# Nanobody mutations at the surface of a metallo-beta-lactamase domain

The target was a metallo-beta-lactamase domain-containing protein from Actinomycetes.

Target sequence: MTSTLIHGERDAALVDPPFTHDQIAEVGDWIEASGKRLRYVYVTHGHGDHWFGTGELLKRFPGATVYATEGTITVMREQATTGRAQLWDKQWPGLIPDSPVLAEPVPADGFELEGDVLRAVETGHTDTDHTTVLHVPSTGLVIAGDVAYNGVHQYFLEGADGGLDALDQVEALDPTAVVAGHKNTALPDSPAVLDQTRRYLRDVAELLDTCSNARDFFDEMLRRHPDRLNPGPVWYGAVALLGE

Starting nanobody, numbered sequentially rather than by an antibody scheme: QVQLVESGGGLVQPGGSLRLSCAASGFIFSESAMNWVRQPPGKGLEWVSGIMGVIGYKTYADSVEGRFTIIRDNDKKMVYLQMTSLKTEDTAVYYCAVDLDDYGGFSRDPYDLYSEGQGTQVTVSS

The two are predicted to dock like this:
């Protein structure tokens, strides 16, 4: 997953902090090395790998405010309780901080970082409810969270339609740069990832209609997208939608 | 507590073979993607190979494909890297790493992977 630091001359906002003790310590060191004061943390969606490190961050940067939309906060609560018990702590016991900090509701008109407005844009249901992107209109930057995938295979546990709808909303913002929530770090943060993500999801939709089992789906997606990293999401999506 | 312990490194001549081992404990091994990463002298980490949990799909960096084989044994909670046709460029400390992705995937970015072992040194020289 991708954490993004937006900064001006003095202040910074962090989008989607990581979730393990070691990862959040590295992000904290990165913020300190920037020389900027952390004012905000923004959470694009409620999936735990995008926010469970917030408690450790706020211990280190106590002046920061954690923002998310009301809908994202609802998902965050579920992830911090049921999600921890059923998935996160079961899979990686001892790696995840005990006390993540929930967000405050983001202002409807956005929030300001050194005079520039950062706006939450709701993009609806994708692989989780209440997905958002963060838009910086003055620069044309969009931090897309899990709406966009740059050079990696994608999650589509509920199919392609929600993701395609979310891409329409991000494209309507006419961005000049897009930071994907999951990316191959060798690739640039180009707005072209929106069209690439769309084409990928069209392949998902086609293969859901033409494939009768998860293995054929998985094999064909990898054949069509041989340069994308991290094929695990394809298998879990295939199983969720076609069965084993 | 998650533990990853690498072994099997050594000194070998170019063209030689070596098998690295990784003993894993403290997490659900059979559902986790396992990886090998390496750190050549004076350089950063580079990803070498990965194997998915569940179906065991394998991938390799271009530089090692055809020469290295990743293998997992879920009963013993072991991951191996069988290396053949070794080159001087393969000299590195090799680490076993687990993908923290909640879906058992794996990442080719070595800095997104969890590794806590001391690694095992592989030296390829004539």
């Amino acid at each position: 997953m991708t954490s993004t630091l937006i900064h001006g001359e003095r202040d910074a906002a962090l989008v989607d902090p990581p979730f393990t003790h070691d990862q959040i310590a590295e992000v904290g060191d990165w913020i300190e090395a920037s020389g900027k004061r952390l004012r905000y943390v923004y959470v694009t969606h409620g999936h735990g790998d995008h926010w469970f490190g917030t408690g450790e961050l706020l211990k280190r940067f106590p002046g920061a405010t954690v923002y998310a939309t009301e809908g994202t906060i609802t998902v965050m609560r579920e992830q911090a309780t049921t999600g921890r018990a059923q998935l996160w702590d079961k899979q990686w016991p001892g790696l995840i901080p005990d006390s993540p900090v929930l967000a405050e509701p983001v202002p409807a008109d956005g929030f300001e970082l050194e005079g520039d407005v950062l706006r939450a844009v709701e993009t609806g249901h994708t692989d989780t409810d209440h997905t958002t992107v963060l838009h910086v209109p003055s620069t044309g930057l969009v931090i897309a969270g899990d709406v966009a995938y740059n050079g990696v295979h994608q999650y589509f546990l509920e199919g392609a339609d929600g993701g395609l709808d979310a891409l329409d909303q991000v494209e309507a913002l006419d961005p000049t740069a897009v930071v994907a929530g999951h990316k191959n770090t060798a690739l640039p943060d180009s707005p072209a990832v929106l069209d690439q993500t769309r084409r990928y999801l069209r392949d998902v939709a086609e293969l859901l209609d033409t494939c009768s089992n998860a293995r054929d789906f998985f094999d064909e997606m990898l054949r069509r997208h041989p340069d994308r990293l991290n094929p695990g999401p394809v298998w879990y999506g295939a199983v969720a939608l076609l069965g084993e | 507590q998650v533990q990853l312990v690498e072994s099997g490194g050594g000194l070998v001549q170019p063209g030689g073979s070596l098998r690295l081992s990784c003993a894993a404990s403290g997490f659900i091994f059979s559902e986790s993607a396992m990886n090998w990463v390496r750190q050549p002298p004076g350089k950063g980490l580079e990803w070498v190979s990965g194997i998915m949990g569940v179906i065991g799909y394998k991938t390799y960096a271009d530089s090692v494909e055809g020469r290295f084989t990743i293998i997992r044994d879920n009963d013993k909670k072991m991951v191996y890297l069988q290396m053949t046709s070794l080159k001087t460029e393969d000299t590195a400390v090799y680490y076993c790493a687990v993908d923290l992705d909640d879906y058992g995937g794996f990442s080719r970015d070595p800095y997104d992977l969890y590794s806590e072992g001391q690694g095992t040194q592989v030296t390829v020289s004539s």

All structures, and all judgments of whether a mutation strengthened, weakened or preserved binding, were computed rather than measured.

## CDR3, CDR2 and the surface around target P231

Adding F106L to the binder's third binding loop, CDR3, was predicted to make binding tighter. F106 had packed against target P231 and hydrogen-bonded through its backbone to target N230. Leucine gave up the packing in this model, but kept the bond and added a backbone-to-backbone one with N230. The smaller side chain may have let the two loops settle together. This candidate became the working design.

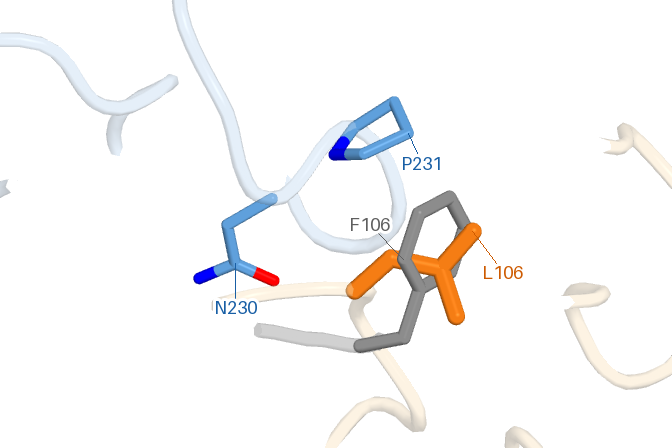
F106L beside target N230 and P231, with the old side chain gray, the new one orange and target residues blue. The close-ups each come from a single predicted structure, whose polar contacts are dashed; only those that persist from model to model count as bonds in the text.

I55F, in CDR2, seemed to hurt predicted binding badly. I55 had rested against the target's helical F218 and W235. The candidate could not be placed reliably on the target, so its contacts were unknown, but a rigid ring may have been too bulky here. I55 stayed.

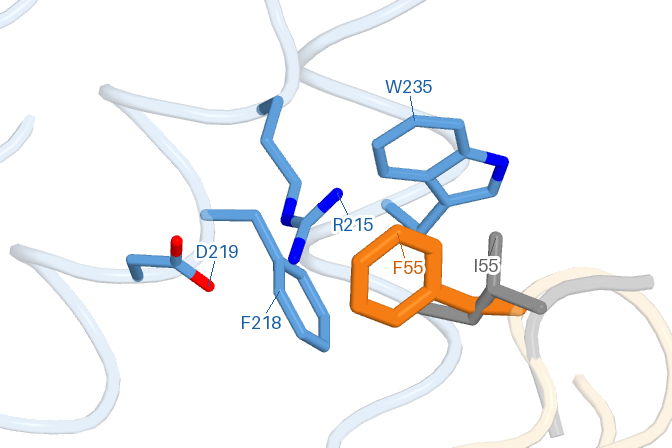
I55F with target R215, F218, D219 and W235.

Benchmarked against the working design, the Y57R candidate ranked far lower for predicted binding. Y57, also in CDR2, had covered target F218, L222 and P231. Arginine gave no dependable model of the complex; its charge was plausibly a poor match for this nonpolar patch. Tyrosine was retained.

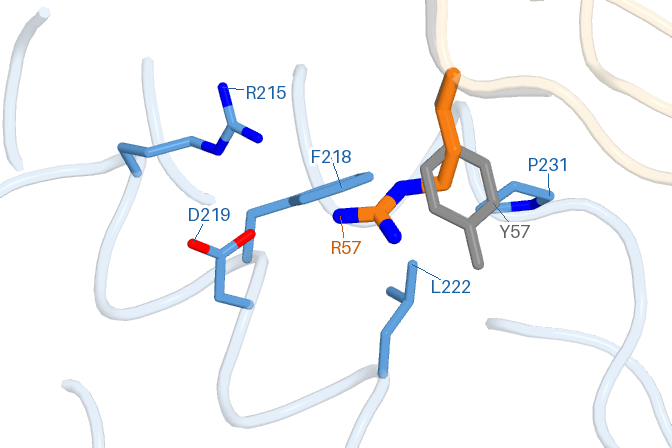
Y57R laid onto the earlier design's pose, near target F218, L222 and P231.

The binder was next altered by D102N in CDR3, and its modelled grip tightened. D102 had packed on target W88 while sitting close to the like-charged target D49. Asparagine packed on target L87 and hydrogen-bonded to target W92. A neutral amide of similar size probably relieved the repulsion while remaining able to make polar contacts. Although binder L106 lost a backbone hydrogen bond to target N230, D102N was carried forward.

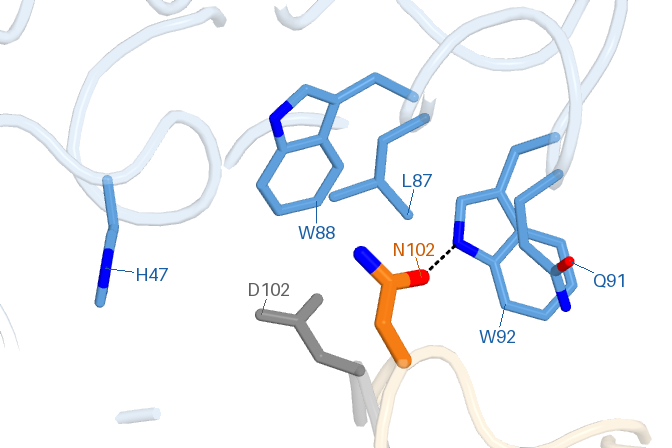
D102N among target H47, L87, W88, Q91 and W92.

Putting M52W into CDR2 was expected to make binding much weaker. M52 had lain against target F218, P231 and G232, whereas the tryptophan candidate had no trustworthy placement. Both side chains are hydrophobic, so the likely problem was shape: methionine can bend to follow a surface, while a broad indole ring cannot. M52 was kept.

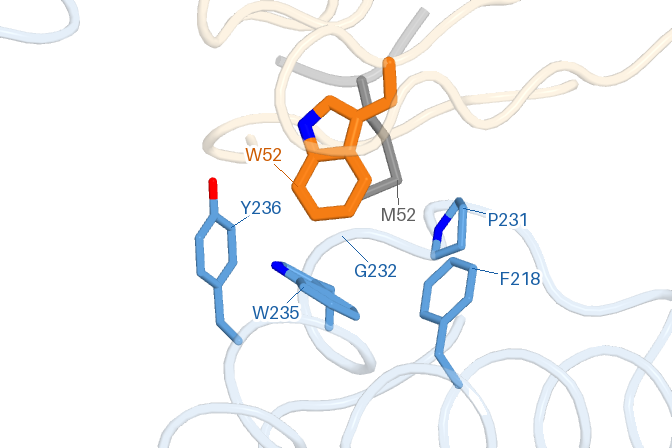
M52W with target F218, P231, G232, W235 and Y236.

## The later part of CDR3, and CDR1

S107N appeared to hurt computed binding. S107, in CDR3, had fitted against target N230, which the asparagine only grazed. A longer side chain need not make more contact, and serine's compactness may have suited the close approach to this target loop. The mutation was dropped.

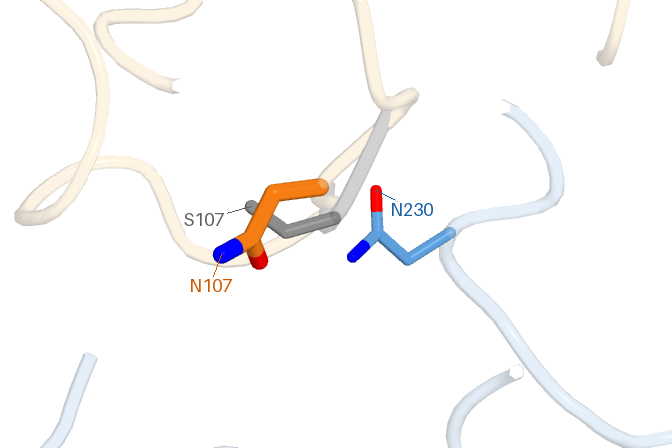
S107N next to target N230.

Compared with the working design, the D112S candidate ranked lower for predicted binding. D112, late in CDR3, had only brushed target M1 and Q23, and serine made no consistent contact with the target. Such faint contacts did not readily explain the loss. D112 remained.

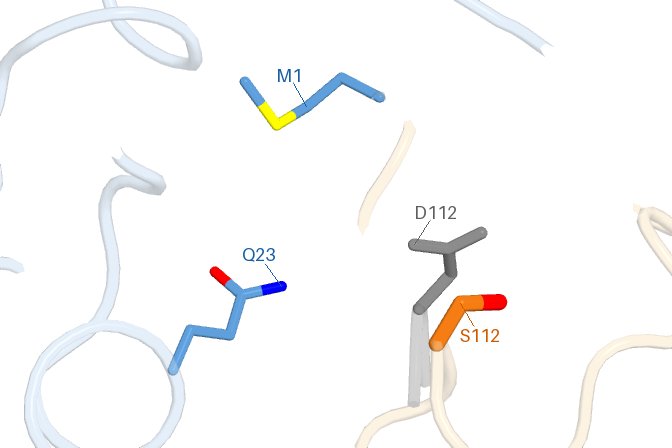
D112S near target M1 and Q23.

With E31R in CDR1, the binder's predicted hold on the target grew firmer. E31 had scarcely reached target Y236, whereas R31 hydrogen-bonded to it through the binder's backbone. Binder V54 also gained packing against target W235. Because the new bond did not use the side chain, the benefit may have come from better seating of the loops rather than from the charge reversal directly. E31R joined the working design.

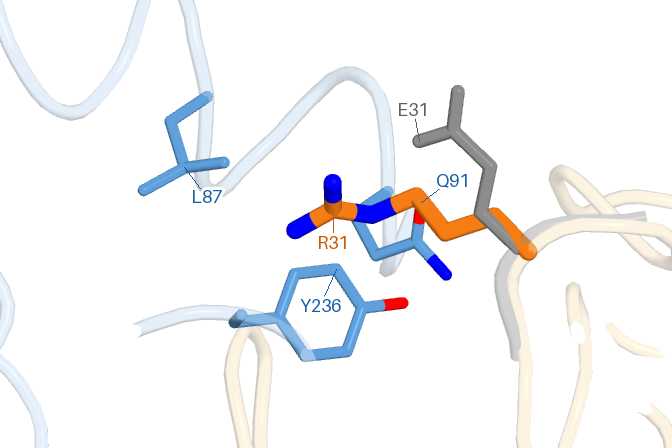
E31R with target L87, Q91 and Y236.

## The target's F218 patch and the loops facing CDR3

Introducing Y57I was predicted to weaken binding greatly. No reliable complex emerged to compare with tyrosine's packing on target F218, L222 and P231. Taken with Y57R, this suggested that avoiding charge was not enough, and that the patch favored the reach and flat face of an aromatic ring. Y57 again stayed.

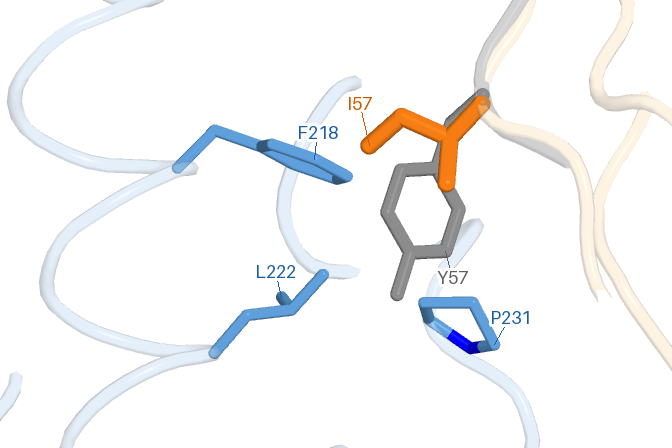
Y57I laid onto the earlier design's pose, beside target F218, L222 and P231.

D109K, in CDR3, looked very damaging to computed binding. D109 had only skimmed target T185, while lysine hydrogen-bonded to the backbone of target K183. Elsewhere, however, binder R31 lost its bond to target Y236, and binder V54 and L100 lost their packing on target W235 and Q23, respectively. The long, positive side chain may have shifted the binder, gaining a local bond at the expense of the wider interface. It was not adopted.

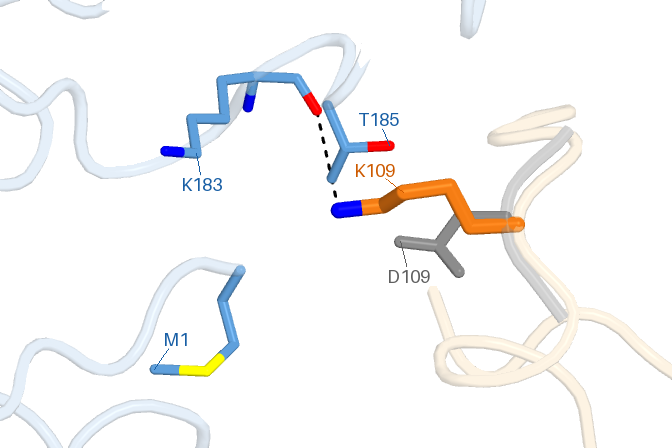
D109K near target M1, K183 and T185.

Set against the working design, the G105A candidate ranked far lower for modelled binding. The backbone of G105, in CDR3, had hydrogen-bonded to target N230 and to the backbone of target G232. Alanine kept the G232 bond and packed on target P233, but lost the N230 bond. Binder L106 lost its backbone pairing with N230 too, and binder S107 and V54 lost their packing. Even a methyl group apparently disturbed this close fit, so glycine stayed.

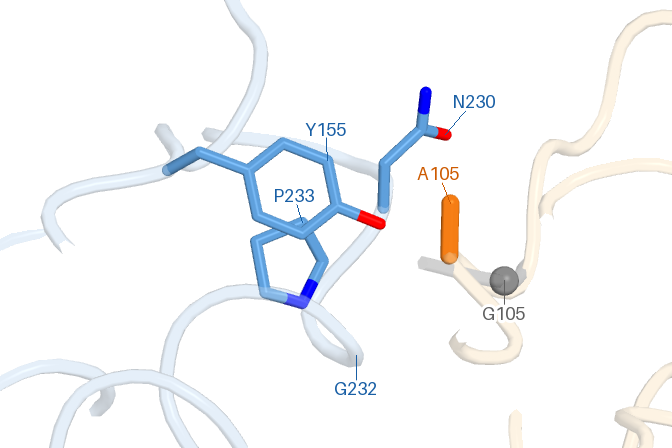
G105A among target Y155, N230, G232 and P233.

Altering the binder by I55Y loosened its predicted grip. Tyrosine preserved isoleucine's contacts with target F218 and W235, and added packing on target R215 and a hydrogen bond to target D219. Yet binder L100 lost its packing on target Q23, and binder G105 its bond to target N230. A ring here may have displaced the binder, with the hydroxyl's bond perhaps making the penalty milder than for I55F. The working design kept I55.

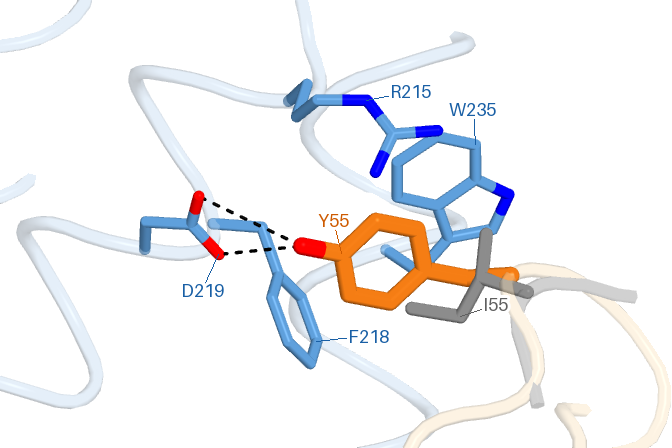
I55Y with target R215, F218, D219 and W235.

Adding G105N was expected to leave binding far weaker. In place of glycine's backbone bonds, asparagine hydrogen-bonded to target Y155 and the backbone of target G232, and packed on target N230 and P233. Binder Y103 gained a backbone bond to target Y236, but binder R31 lost its own, and binder M52 and V54 lost their packing on target F218 and W235, respectively. As with alanine, making room for a side chain seemed to cost contacts elsewhere. The candidate was set aside.

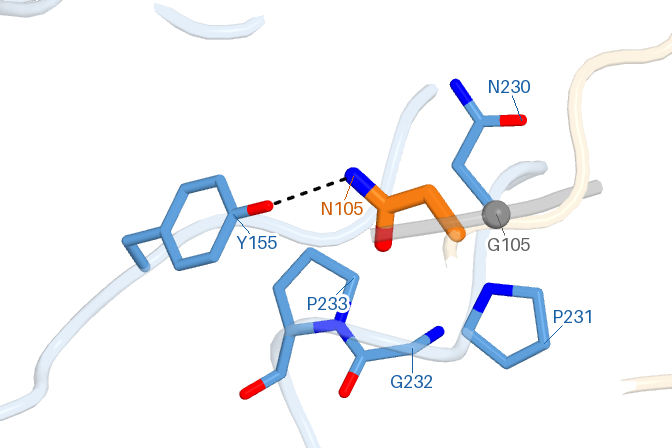
G105N among target Y155, N230, P231, G232 and P233.

D109N seemed about neutral for predicted binding. Like aspartate, asparagine made only glancing contact with target T185, and binder Y111 lost its packing on target P18 at no evident cost. The negative charge thus appeared dispensable, which pointed to lysine's length or positive charge as the trouble with D109K. The working design retained D109.

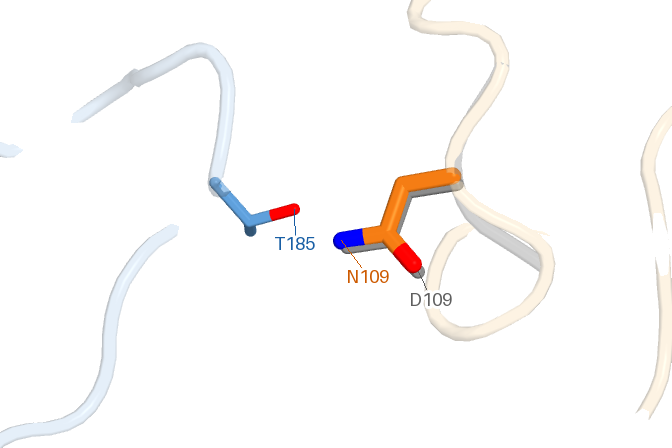
D109N beside target T185.

## The whole interface

The best design overall carried E31R/D102N/F106L. It ranked far above the start for predicted binding, and its interface was modelled with confidence.

Final sequence: QVQLVESGGGLVQPGGSLRLSCAASGFIFSRSAMNWVRQPPGKGLEWVSGIMGVIGYKTYADSVEGRFTIIRDNDKKMVYLQMTSLKTEDTAVYYCAVDLDNYGGLSRDPYDLYSEGQGTQVTVSS

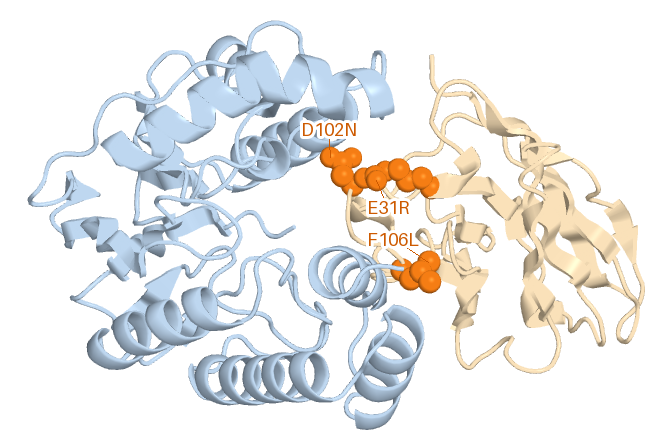
The final complex, with the target pale blue, the binder pale orange and the E31R/D102N/F106L side chains as orange spheres.

Against the target's F218, L222, P231 and W235 patch, the predictions favored hydrophobic binder residues of particular shapes: flexible methionine at 52, compact isoleucine at 55 and aromatic tyrosine at 57. Along target N230 to G232, they favored a close backbone approach, with glycine at 105, leucine rather than phenylalanine at 106, and small serine at 107.

They also preferred a neutral amide at binder position 102, arginine over glutamate at 31, and aspartate over serine at 112, while 109 accepted aspartate or asparagine. Binder L100, Y103 and Y111 packed broadly in the final model, although no candidate tested them.

The changes to avoid, by these predictions, were rings at 52 or 55, loss of the ring at 57, a side chain at 105, negative charge near target D49, and lysine at 109. New local contacts were not favored when they came with wider losses across the interface.